Side-chain substitutions in a minibinder designed against a beta/gamma crystallin

The target was a beta/gamma crystallin from Alphaproteobacteria, with the sequence: MRYVLATLTVVLGAAPALADAEPEEFRYVGDNHKWSLVCNSSGYQLKSQYPVARFVEAGVNSKVVEGIETLDLGKTCDALHNVLGKGKWCWANGGFRAEFENSSIGFPRQELTCPDPKDDKEGCGC

The starting binder was a 92-residue minibinder: NLSSLIAKIISLFFEAGGFYLKGGKKGKLKLTQEEIDEMAEDIIEIFSYNEDNFYDDVMDYLEEEYGIVTDKETLFESSFINTIYNKIKRYQ

Predicted starting complex, target first:
Amino acid sequence: MRYVLATLTVVLGAAPALADAEPEEFRYVGDNHKWSLVCNSSGYQLKSQYPVARFVEAGVNSKVVEGIETLDLGKTCDALHNVLGKGKWCWANGGFRAEFENSSIGFPRQELTCPDPKDDKEGCGC
Amino acid sequence: NLSSLIAKIISLFFEAGGFYLKGGKKGKLKLTQEEIDEMAEDIIEIFSYNEDNFYDDVMDYLEEEYGIVTDKETLFESSFINTIYNKIKRYQ
């Protein structure tokens, strides 16, 4: 109700690039924020809804990395986070979880479901 | 020591560009090392006074003492607060 939805259709004549997101684009919740899901032949890719600032502790080389985060979940239980690096993933807690050297990201009670069922992956058991 | 660790975290978050001066242009926020060191000590003291309201007290402190704010539609604020909270908590 506090939205002015009717006014957007005229100004956005460039159409959202036809690469529009699904109506439920950011339905996955993990790491204290929402993520979208894209499926492809290599696996699942989740992307954060908003830029995230992540402190990476590395002694004198510690840093804050800001940006959209991505989490790729592969066919062989491999995982890749664009900030946390390589890890593994599995089905857990009625959903899934990714494990990295010093952290993990859980998505309990959430199913990875692709628009095309042939893109769904087997995953690994924890 | 804890104070120097917190000062380093503050500096790194301010360099990332999510904090800015109220009424000013968005961009990287640069404070003197003396200001950052004082801020770290004050934030640790805020934790000691009222850990349960740490988030709001720190954000109020930043705005009231330095005019520092964040965009409401990013996760930068919560990441900053949670990072610092956890470091202080684990140090004890």
């Amino acid at each position: 109700m506090r939205y002015v939805l009717a006014t957007l259709t005229v100004v956005l004549g460039a159409a959202p690039a036809l690469a529009d997101a699904e109506p439920e684009e950011f339905r996955y919740v993990g790491d204290n924020h929402k993520w979208s899901l894209v499926c492809n032949s290599s696996g699942y890719q989740l992307k954060s809804q908003y830029p995230v600032a992540r402190f990476v502790e590395a002694g004198v080389n510690s840093k804050v990395v800001e940006g959209i985060e991505t989490l790729d979940l592969g066919k062989t239980c491999d995982a890749l986070h664009n900030v946390l690096g390589k890890g593994k993933w599995c089905w857990a807690n009625g959903g899934f979880r990714a494990e990295f050297e010093n952290s993990s990201i859980g998505f309990p009670r959430q199913e990875l479901t692709c628009p095309d069922p042939k893109d769904d992956k087997e995953g690994c058991g924890c | 020591n804890l104070s120097s660790l917190i000062a380093k975290i503050i500096s790194l978050f301010f360099e990332a560009g999510g904090f800015y001066l109220k009424g000013g242009k968005k961009g990287k926020l640069k404070l003197t090392q003396e200001e950052i060191d004082e801020m770290a000590e004050d934030i640790i003291e805020i934790f000691s006074y009222n850990e349960d309201n740490f988030y709001d007290d720190v954000m109020d402190y930043l705005e009231e003492e330095y005019g520092i704010v964040t965009d409401k539609e990013t996760l930068f604020e919560s990441s900053f607060i949670n990072t610092i909270y956890n470091k202080i908590k684990r140090y004890q």

All structures and binding outcomes described here were computed, and none was measured.

In the first round, F13->M, E73->K and L75->Y on the binder raised predicted binding greatly over the starting design. In helix 4, L75 had rested against target H33 and V52. The tyrosine also reached target Q49 and Y50 and hydrogen-bonded to the backbone at K34 and P51. Loop residue K73 settled against target Y50, while M13 in helix 1 kept target A53 but lost V64. The tyrosine plausibly contributed most, although it was not tested alone. All three substitutions were retained, and this design became the incumbent.

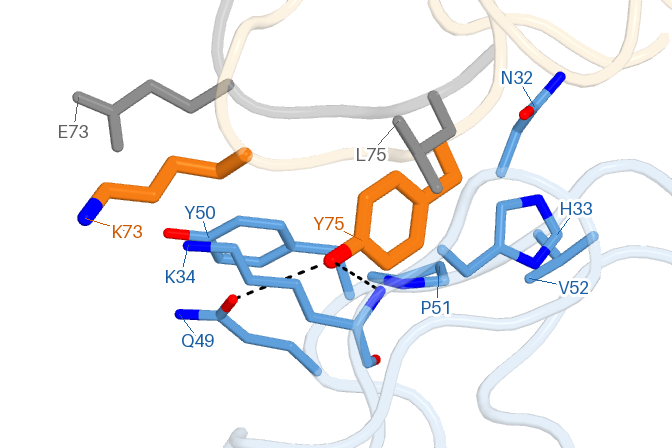
L75->Y and E73->K near target H33, K34 and Q49 to V52, with old side chains in gray, new ones in orange and target residues in blue. Throughout, dashed lines are the polar contacts of just the one model drawn; the discussion ignores those that don't recur across predictions.

The next pair, Y75->I and T83->K, was a large predicted loss for binding. No reliable placement on the target emerged, so new contacts could not be read. Isoleucine lacks the ring and hydroxyl of Y75, and lysine put a charge where helix 4 had met target F55; either might have been responsible.

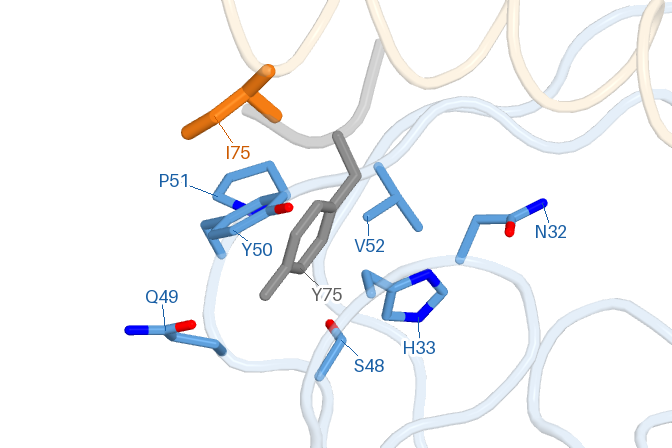
Y75->I beside target H33 and Q49 to V52.

In the third round, K87->Y was expected to weaken the complex severely. K87, in helix 4, had formed a salt bridge with target E57. The variant had no dependable binding geometry, leaving it unclear whether the missing charge mattered or the bulky ring was simply hard to accommodate.

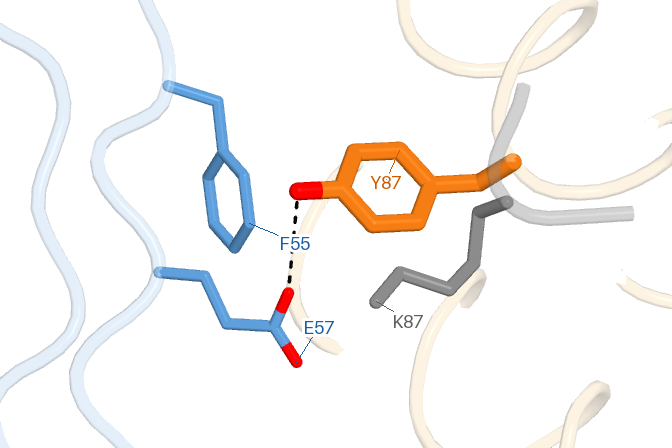
K87->Y beside target F55 and E57.

The variant with L12->K and T83->V showed much poorer predicted binding and could not be positioned with confidence. Binder L12, in helix 1, had lain against target S62, and T83 against target F55. A charge in place of leucine may have been costly, as may the loss of the threonine hydroxyl, but the effects could not be separated.

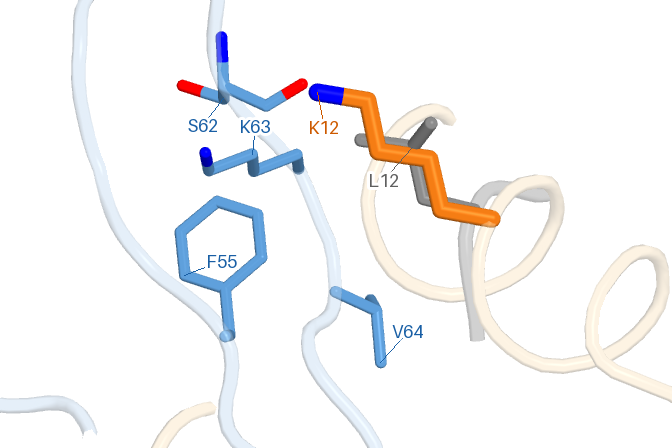
L12->K near target F55 and S62 to V64, with the designs superimposed.

Relative to the incumbent, I9->K, L12->F and M13->N together weakened the modelled association sharply. These helix 1 residues had contacted target F55, S62 and A53, respectively. The resulting complex was too uncertain to interpret, though making a greasy helix face charged and polar, while enlarging its middle residue, could well have spoiled the fit.

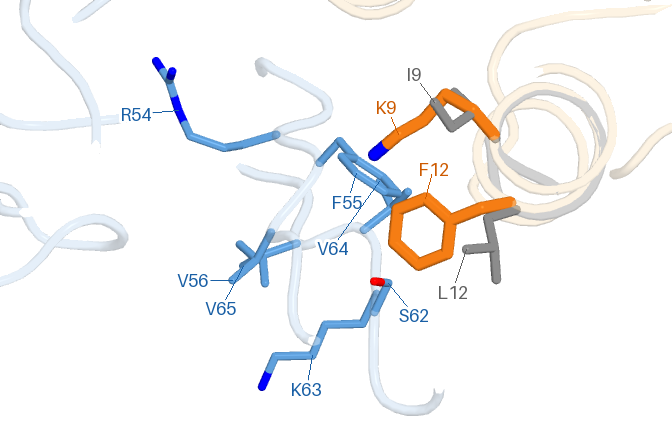
L12->F and I9->K near target F55 and S62 to V64, with the designs superimposed.

In the sixth round, E77->L on the binder moved predicted binding up. Neither residue at this helix 4 position touched the target consistently, but binder N82 gained a hydrogen bond to the backbone of target D31. The benefit was presumably indirect, perhaps through a steadier helix or one fewer negative charge. L77 was carried forward.

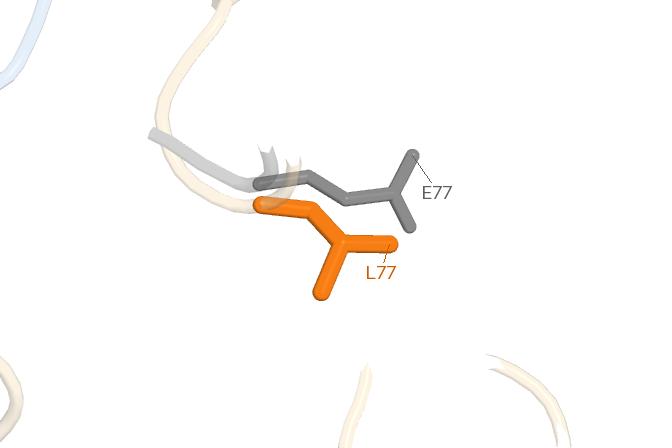
E77->L in the superimposed designs, with no target residue near enough to draw.

Making T70->E and I81->L together was a predicted gain for binding. Position 70, in a loop, and position 81, in helix 4, stayed clear of the target. Nearby, the backbone of binder S78 gained a hydrogen bond to target N32, and binder N82 engaged target D31 more fully. Leucine favors helices more than isoleucine does and may have helped seat this segment, but neither substitution was isolated. Both entered the incumbent.

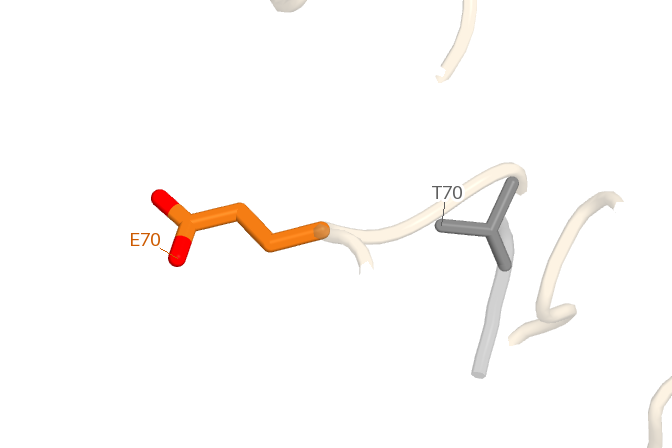
T70->E in the superimposed designs, with no target residue within drawing range.

In the eighth round, T74->L and R90->H were expected to weaken the complex greatly. Loop residue T74 had hydrogen-bonded to the backbone of target P51, whereas leucine only leaned against target P51, V52 and E66. In helix 4, histidine lost the marginal contact of R90 with target N102 to S104. Broader packing may have been a poor exchange for the hydrogen bond, although position 90 could share the blame.

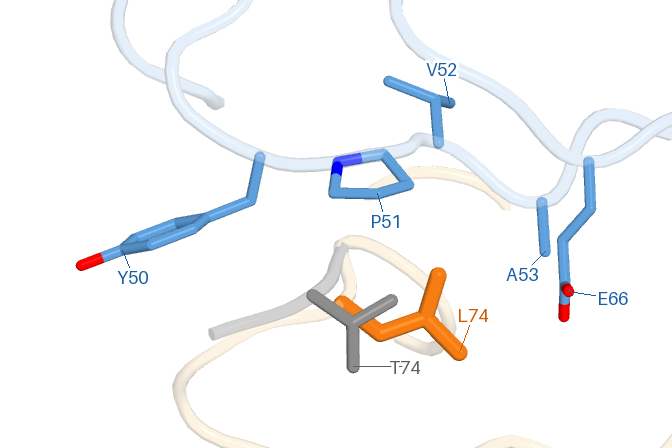
T74->L beside target P51, V52 and E66.

The K8->R variant showed poorer predicted binding. In helix 1, lysine had only grazed target G59 and S62, and arginine formed a hydrogen bond to the backbone of target V60. Meanwhile, binder N82 lost its packing against target D31. The contacts did not clearly explain the decline, but an added hydrogen bond was evidently no guarantee of improvement.

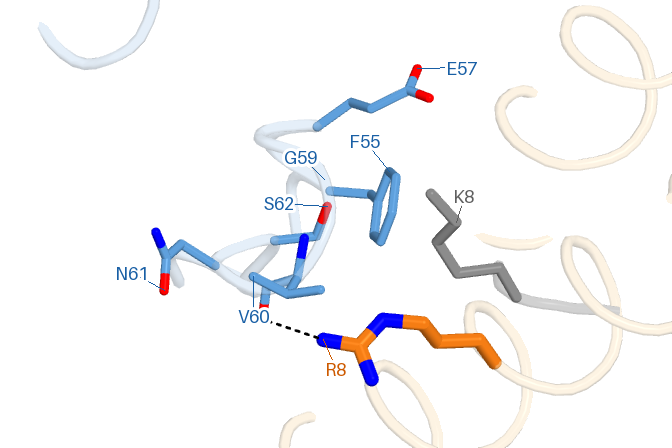
K8->R beside target G59 to S62.

Compared with the incumbent, Y75->S and T83->V weakened the predicted association by a wide margin, and the binder shifted on the target. Serine kept contact with target H33 and the main-chain bond to P51, but gave up Q49, Y50, V52 and the bonds to K34 and A53. Valine still met target F55, as threonine had. The contacts pointed to position 75, where serine was probably too short to fill the site.

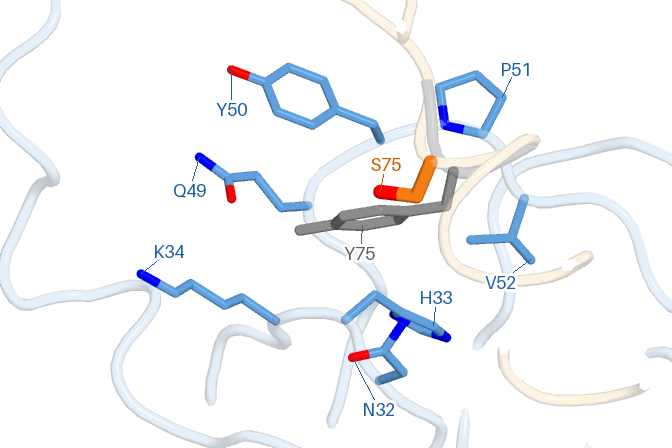
Y75->S beside target H33, K34 and Q49 to V52.

In the eleventh round, M13->Y and K73->H on the binder took predicted binding up. Methionine had only brushed target A53, F55 and V64; tyrosine lay firmly against them and hydrogen-bonded to the A53 backbone. Histidine, like lysine, rested on target Y50. Binder S78 exchanged its bond to target N32 for one to H33, and binder S79 closed on target A53, while binder Y55 and N82 lost some contact with target N32 and D31, respectively. Tyrosine seemed well suited to a nonpolar patch bordered by exposed backbone. Both substitutions were adopted.

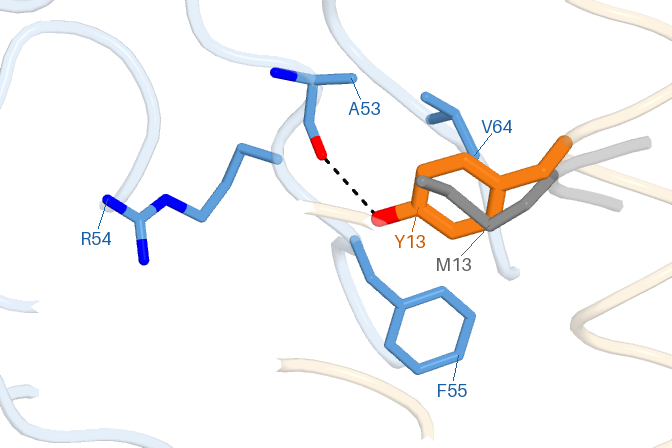
M13->Y beside target A53, F55 and V64.

The single substitution H73->E was binding-neutral in the prediction. Glutamate lay against target Y50 as histidine had, suggesting that this loop position tolerated quite different chemistry. That also hinted, without proving it, that Y13 had driven the preceding gain. The incumbent kept H73.

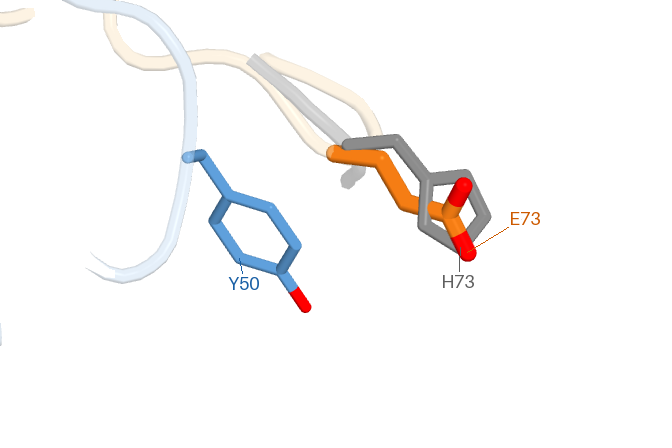
H73->E beside target Y50.

In the thirteenth round, K72->N, N82->Q and K87->E were expected to weaken the complex. Loop position 72 remained on the fringe of target Y50. N82 had hydrogen-bonded to target N32 and the D31 backbone, whereas the longer glutamine bonded only to D31, and binder S78 lost its bond to target H33. At position 87, the salt bridge with target E57 gave way to neighboring negative charges. Repulsion and the disturbed hydrogen bonds were both plausible causes.

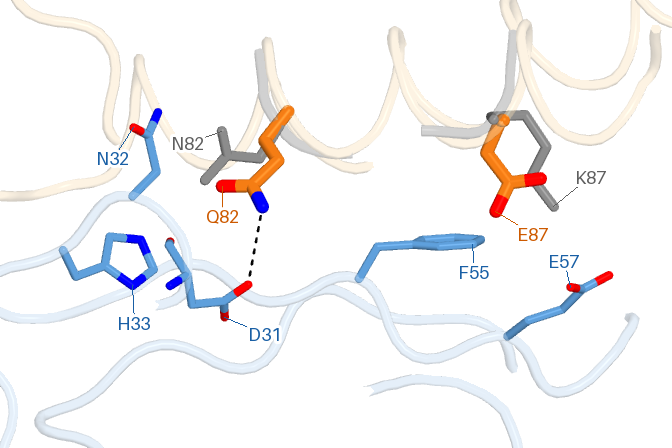
N82->Q and K87->E near target D31, N32 and E57.

The variant carrying only Y75->I showed far poorer predicted binding. Isoleucine still touched target H33, Y50 and V52, but the backbone bonds to K34 and P51 disappeared. So did the bonds from binder T74, S78 and N82 to target P51, H33 and D31, respectively. Nonpolar contact alone therefore seemed insufficient, and tyrosine probably held the neighboring segment in register.

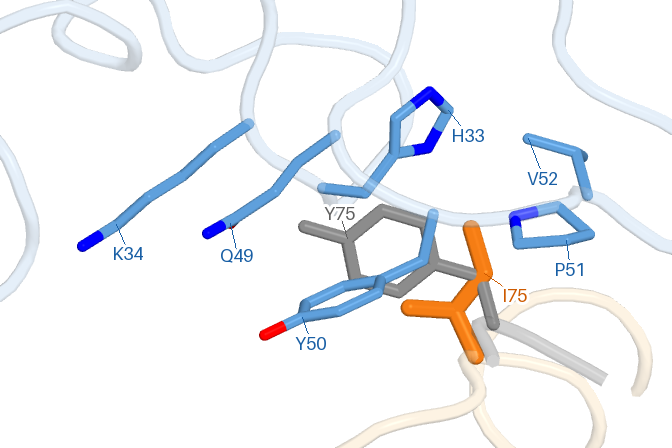
Y75->I beside target H33, K34, Y50, P51 and V52.

Relative to the incumbent, L12->M and F76->N greatly weakened the computed association. Methionine preserved the contacts of leucine with target F55 and S62. In helix 4, asparagine stayed against target A53 and E66, where phenylalanine had been, and added hydrogen bonds to both. However, binder T74 and S78 lost their hydrogen bonds, and binder S79 its packing against target A53. The aromatic bulk of F76 may have supported those neighbors, although its role was not isolated.

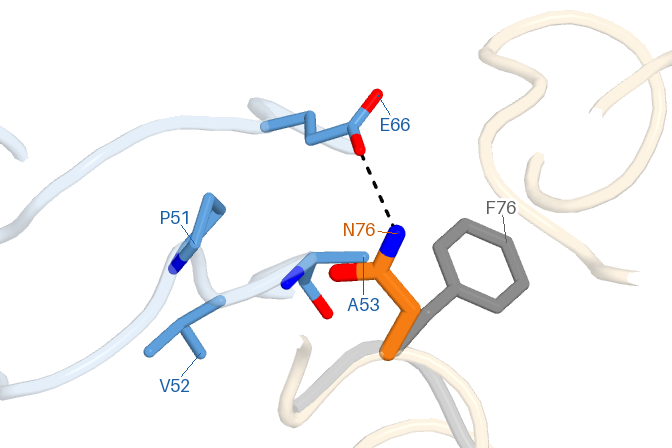
F76->N beside target A53 and E66.

In the sixteenth round, K87->H on the binder left predicted binding flat. The salt bridge with target E57 was lost, and histidine rested against target F55 instead. The bridge thus appeared replaceable, and the earlier result with tyrosine more likely reflected its size or fit than the missing charge. K87 was kept.

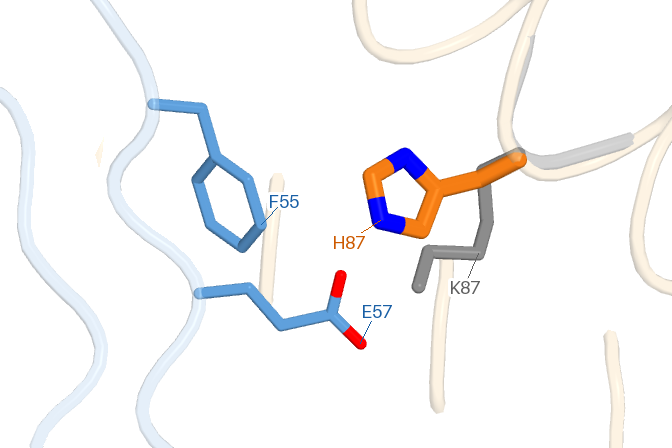
K87->H beside target F55 and E57.

The combination of Y75->S and S78->N was a large predicted loss for binding. Serine at 75 retained target V52 and the main-chain bond to P51, but lost H33, Y50 and the bond to K34. N78 merely skimmed target N32 in place of bonding to H33, and binder N82 lost its bond to the target D31 backbone. This again suggested a need for the ring at 75, though N78 may have added to the cost.

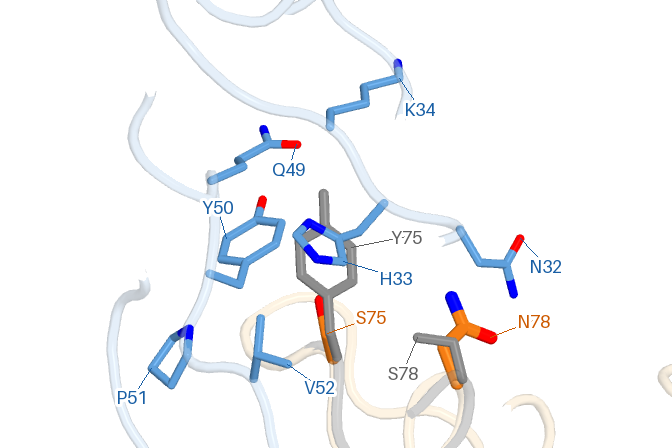
Y75->S and S78->N beside target N32 to K34 and Y50 to V52.

In the eighteenth round, Y75->F was expected to weaken the complex. Phenylalanine kept the packing and the main-chain bond to target P51, and also touched target K34 and Q49. Without a hydroxyl it made no hydrogen bond to the K34 backbone, and the bond from binder S78 to target H33 also lapsed. The decline was smaller than with isoleucine, implying that both ring and hydroxyl contributed.

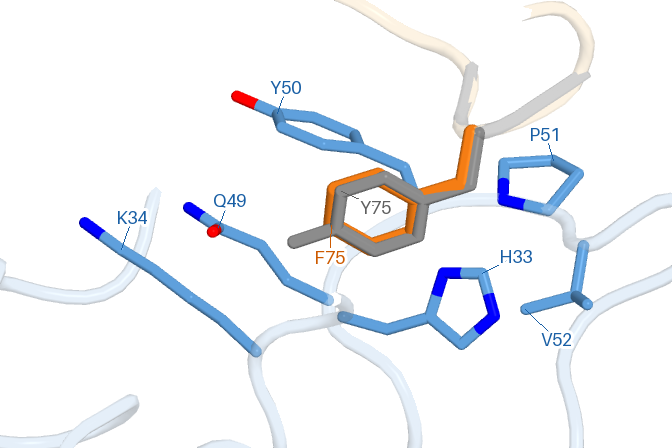
Y75->F beside target H33, K34 and Q49 to V52.

The variant combining L12->Y, Y13->H and S78->A showed much poorer predicted binding, and no trustworthy complex was obtained. Tyrosine may have crowded the site of L12 at target F55 and S62, histidine may have covered target A53 and V64 less well than Y13, and alanine could not reproduce the side-chain bond to target H33. Their individual effects remained unresolved.

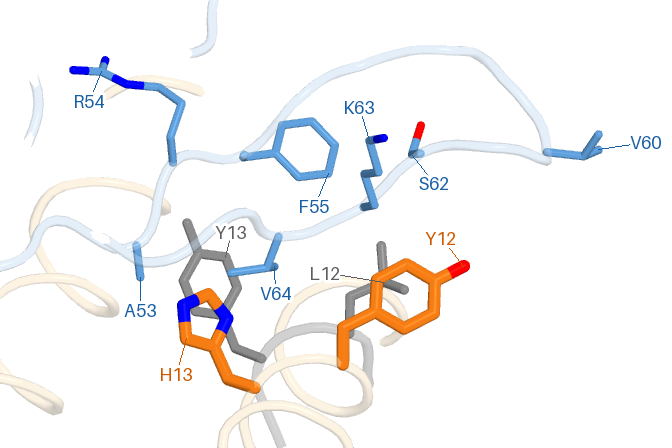
Y13->H and L12->Y near target A53, F55 and S62 to V64, with the designs superimposed.

The best design overall was the incumbent from the eleventh round, which differed from the start by F13->Y, T70->E, E73->H, L75->Y, E77->L and I81->L. It was predicted to bind far better than the starting design, through a confidently modelled interface.

Its sequence was: NLSSLIAKIISLYFEAGGFYLKGGKKGKLKLTQEEIDEMAEDIIEIFSYNEDNFYDDVMDYLEEEYGIVEDKHTYFLSSFLNTIYNKIKRYQ

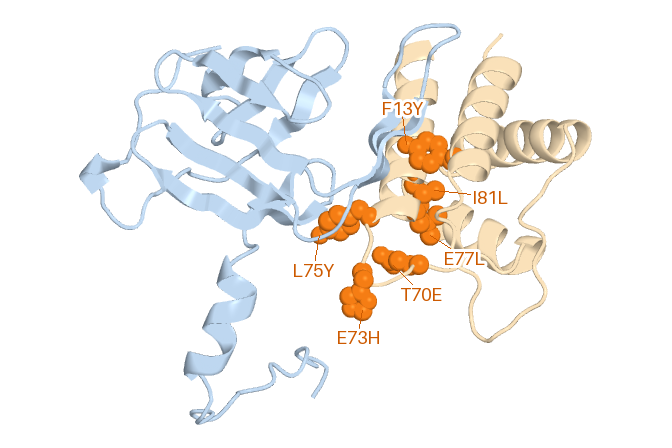
The whole final complex, with the target in pale blue, the binder in pale orange and side chains that differ from the start as orange spheres.

Overall, the predictions favored a binder that covered the target's exposed strands with nonpolar side chains while hydrogen-bonding to their backbone. The clearest preference was for tyrosine at binder position 75, with its ring against target H33, Y50 and V52 and its hydroxyl available to the K34 backbone. The favored helix 1 face placed Y13 over target A53, F55 and V64, flanked by aliphatic I9, L12 and A16. Aromatic F76 covered target A53 and E66, and T83 met target F55. Small polar side chains at binder 74, 78, 79 and 82 supplied hydrogen bonds to target P51, H33, A53 and the D31–N32 loop, respectively, while binder K87 and R90 paired with target E57. Away from the interface, the predictions favored L77 and the pair E70 and L81.

Binder position 73 tolerated histidine or glutamate, and position 87 lysine or histidine. The predictions disfavored isoleucine, serine and, less severely, phenylalanine at 75, as well as tyrosine at 87 and arginine at 8. On the weaker evidence of combined substitutions, they also argued against charge or extra bulk at binder 9 and 12, a small polar residue at 76, replacing T74, S78, N82 or T83, and an acidic side chain facing target E57.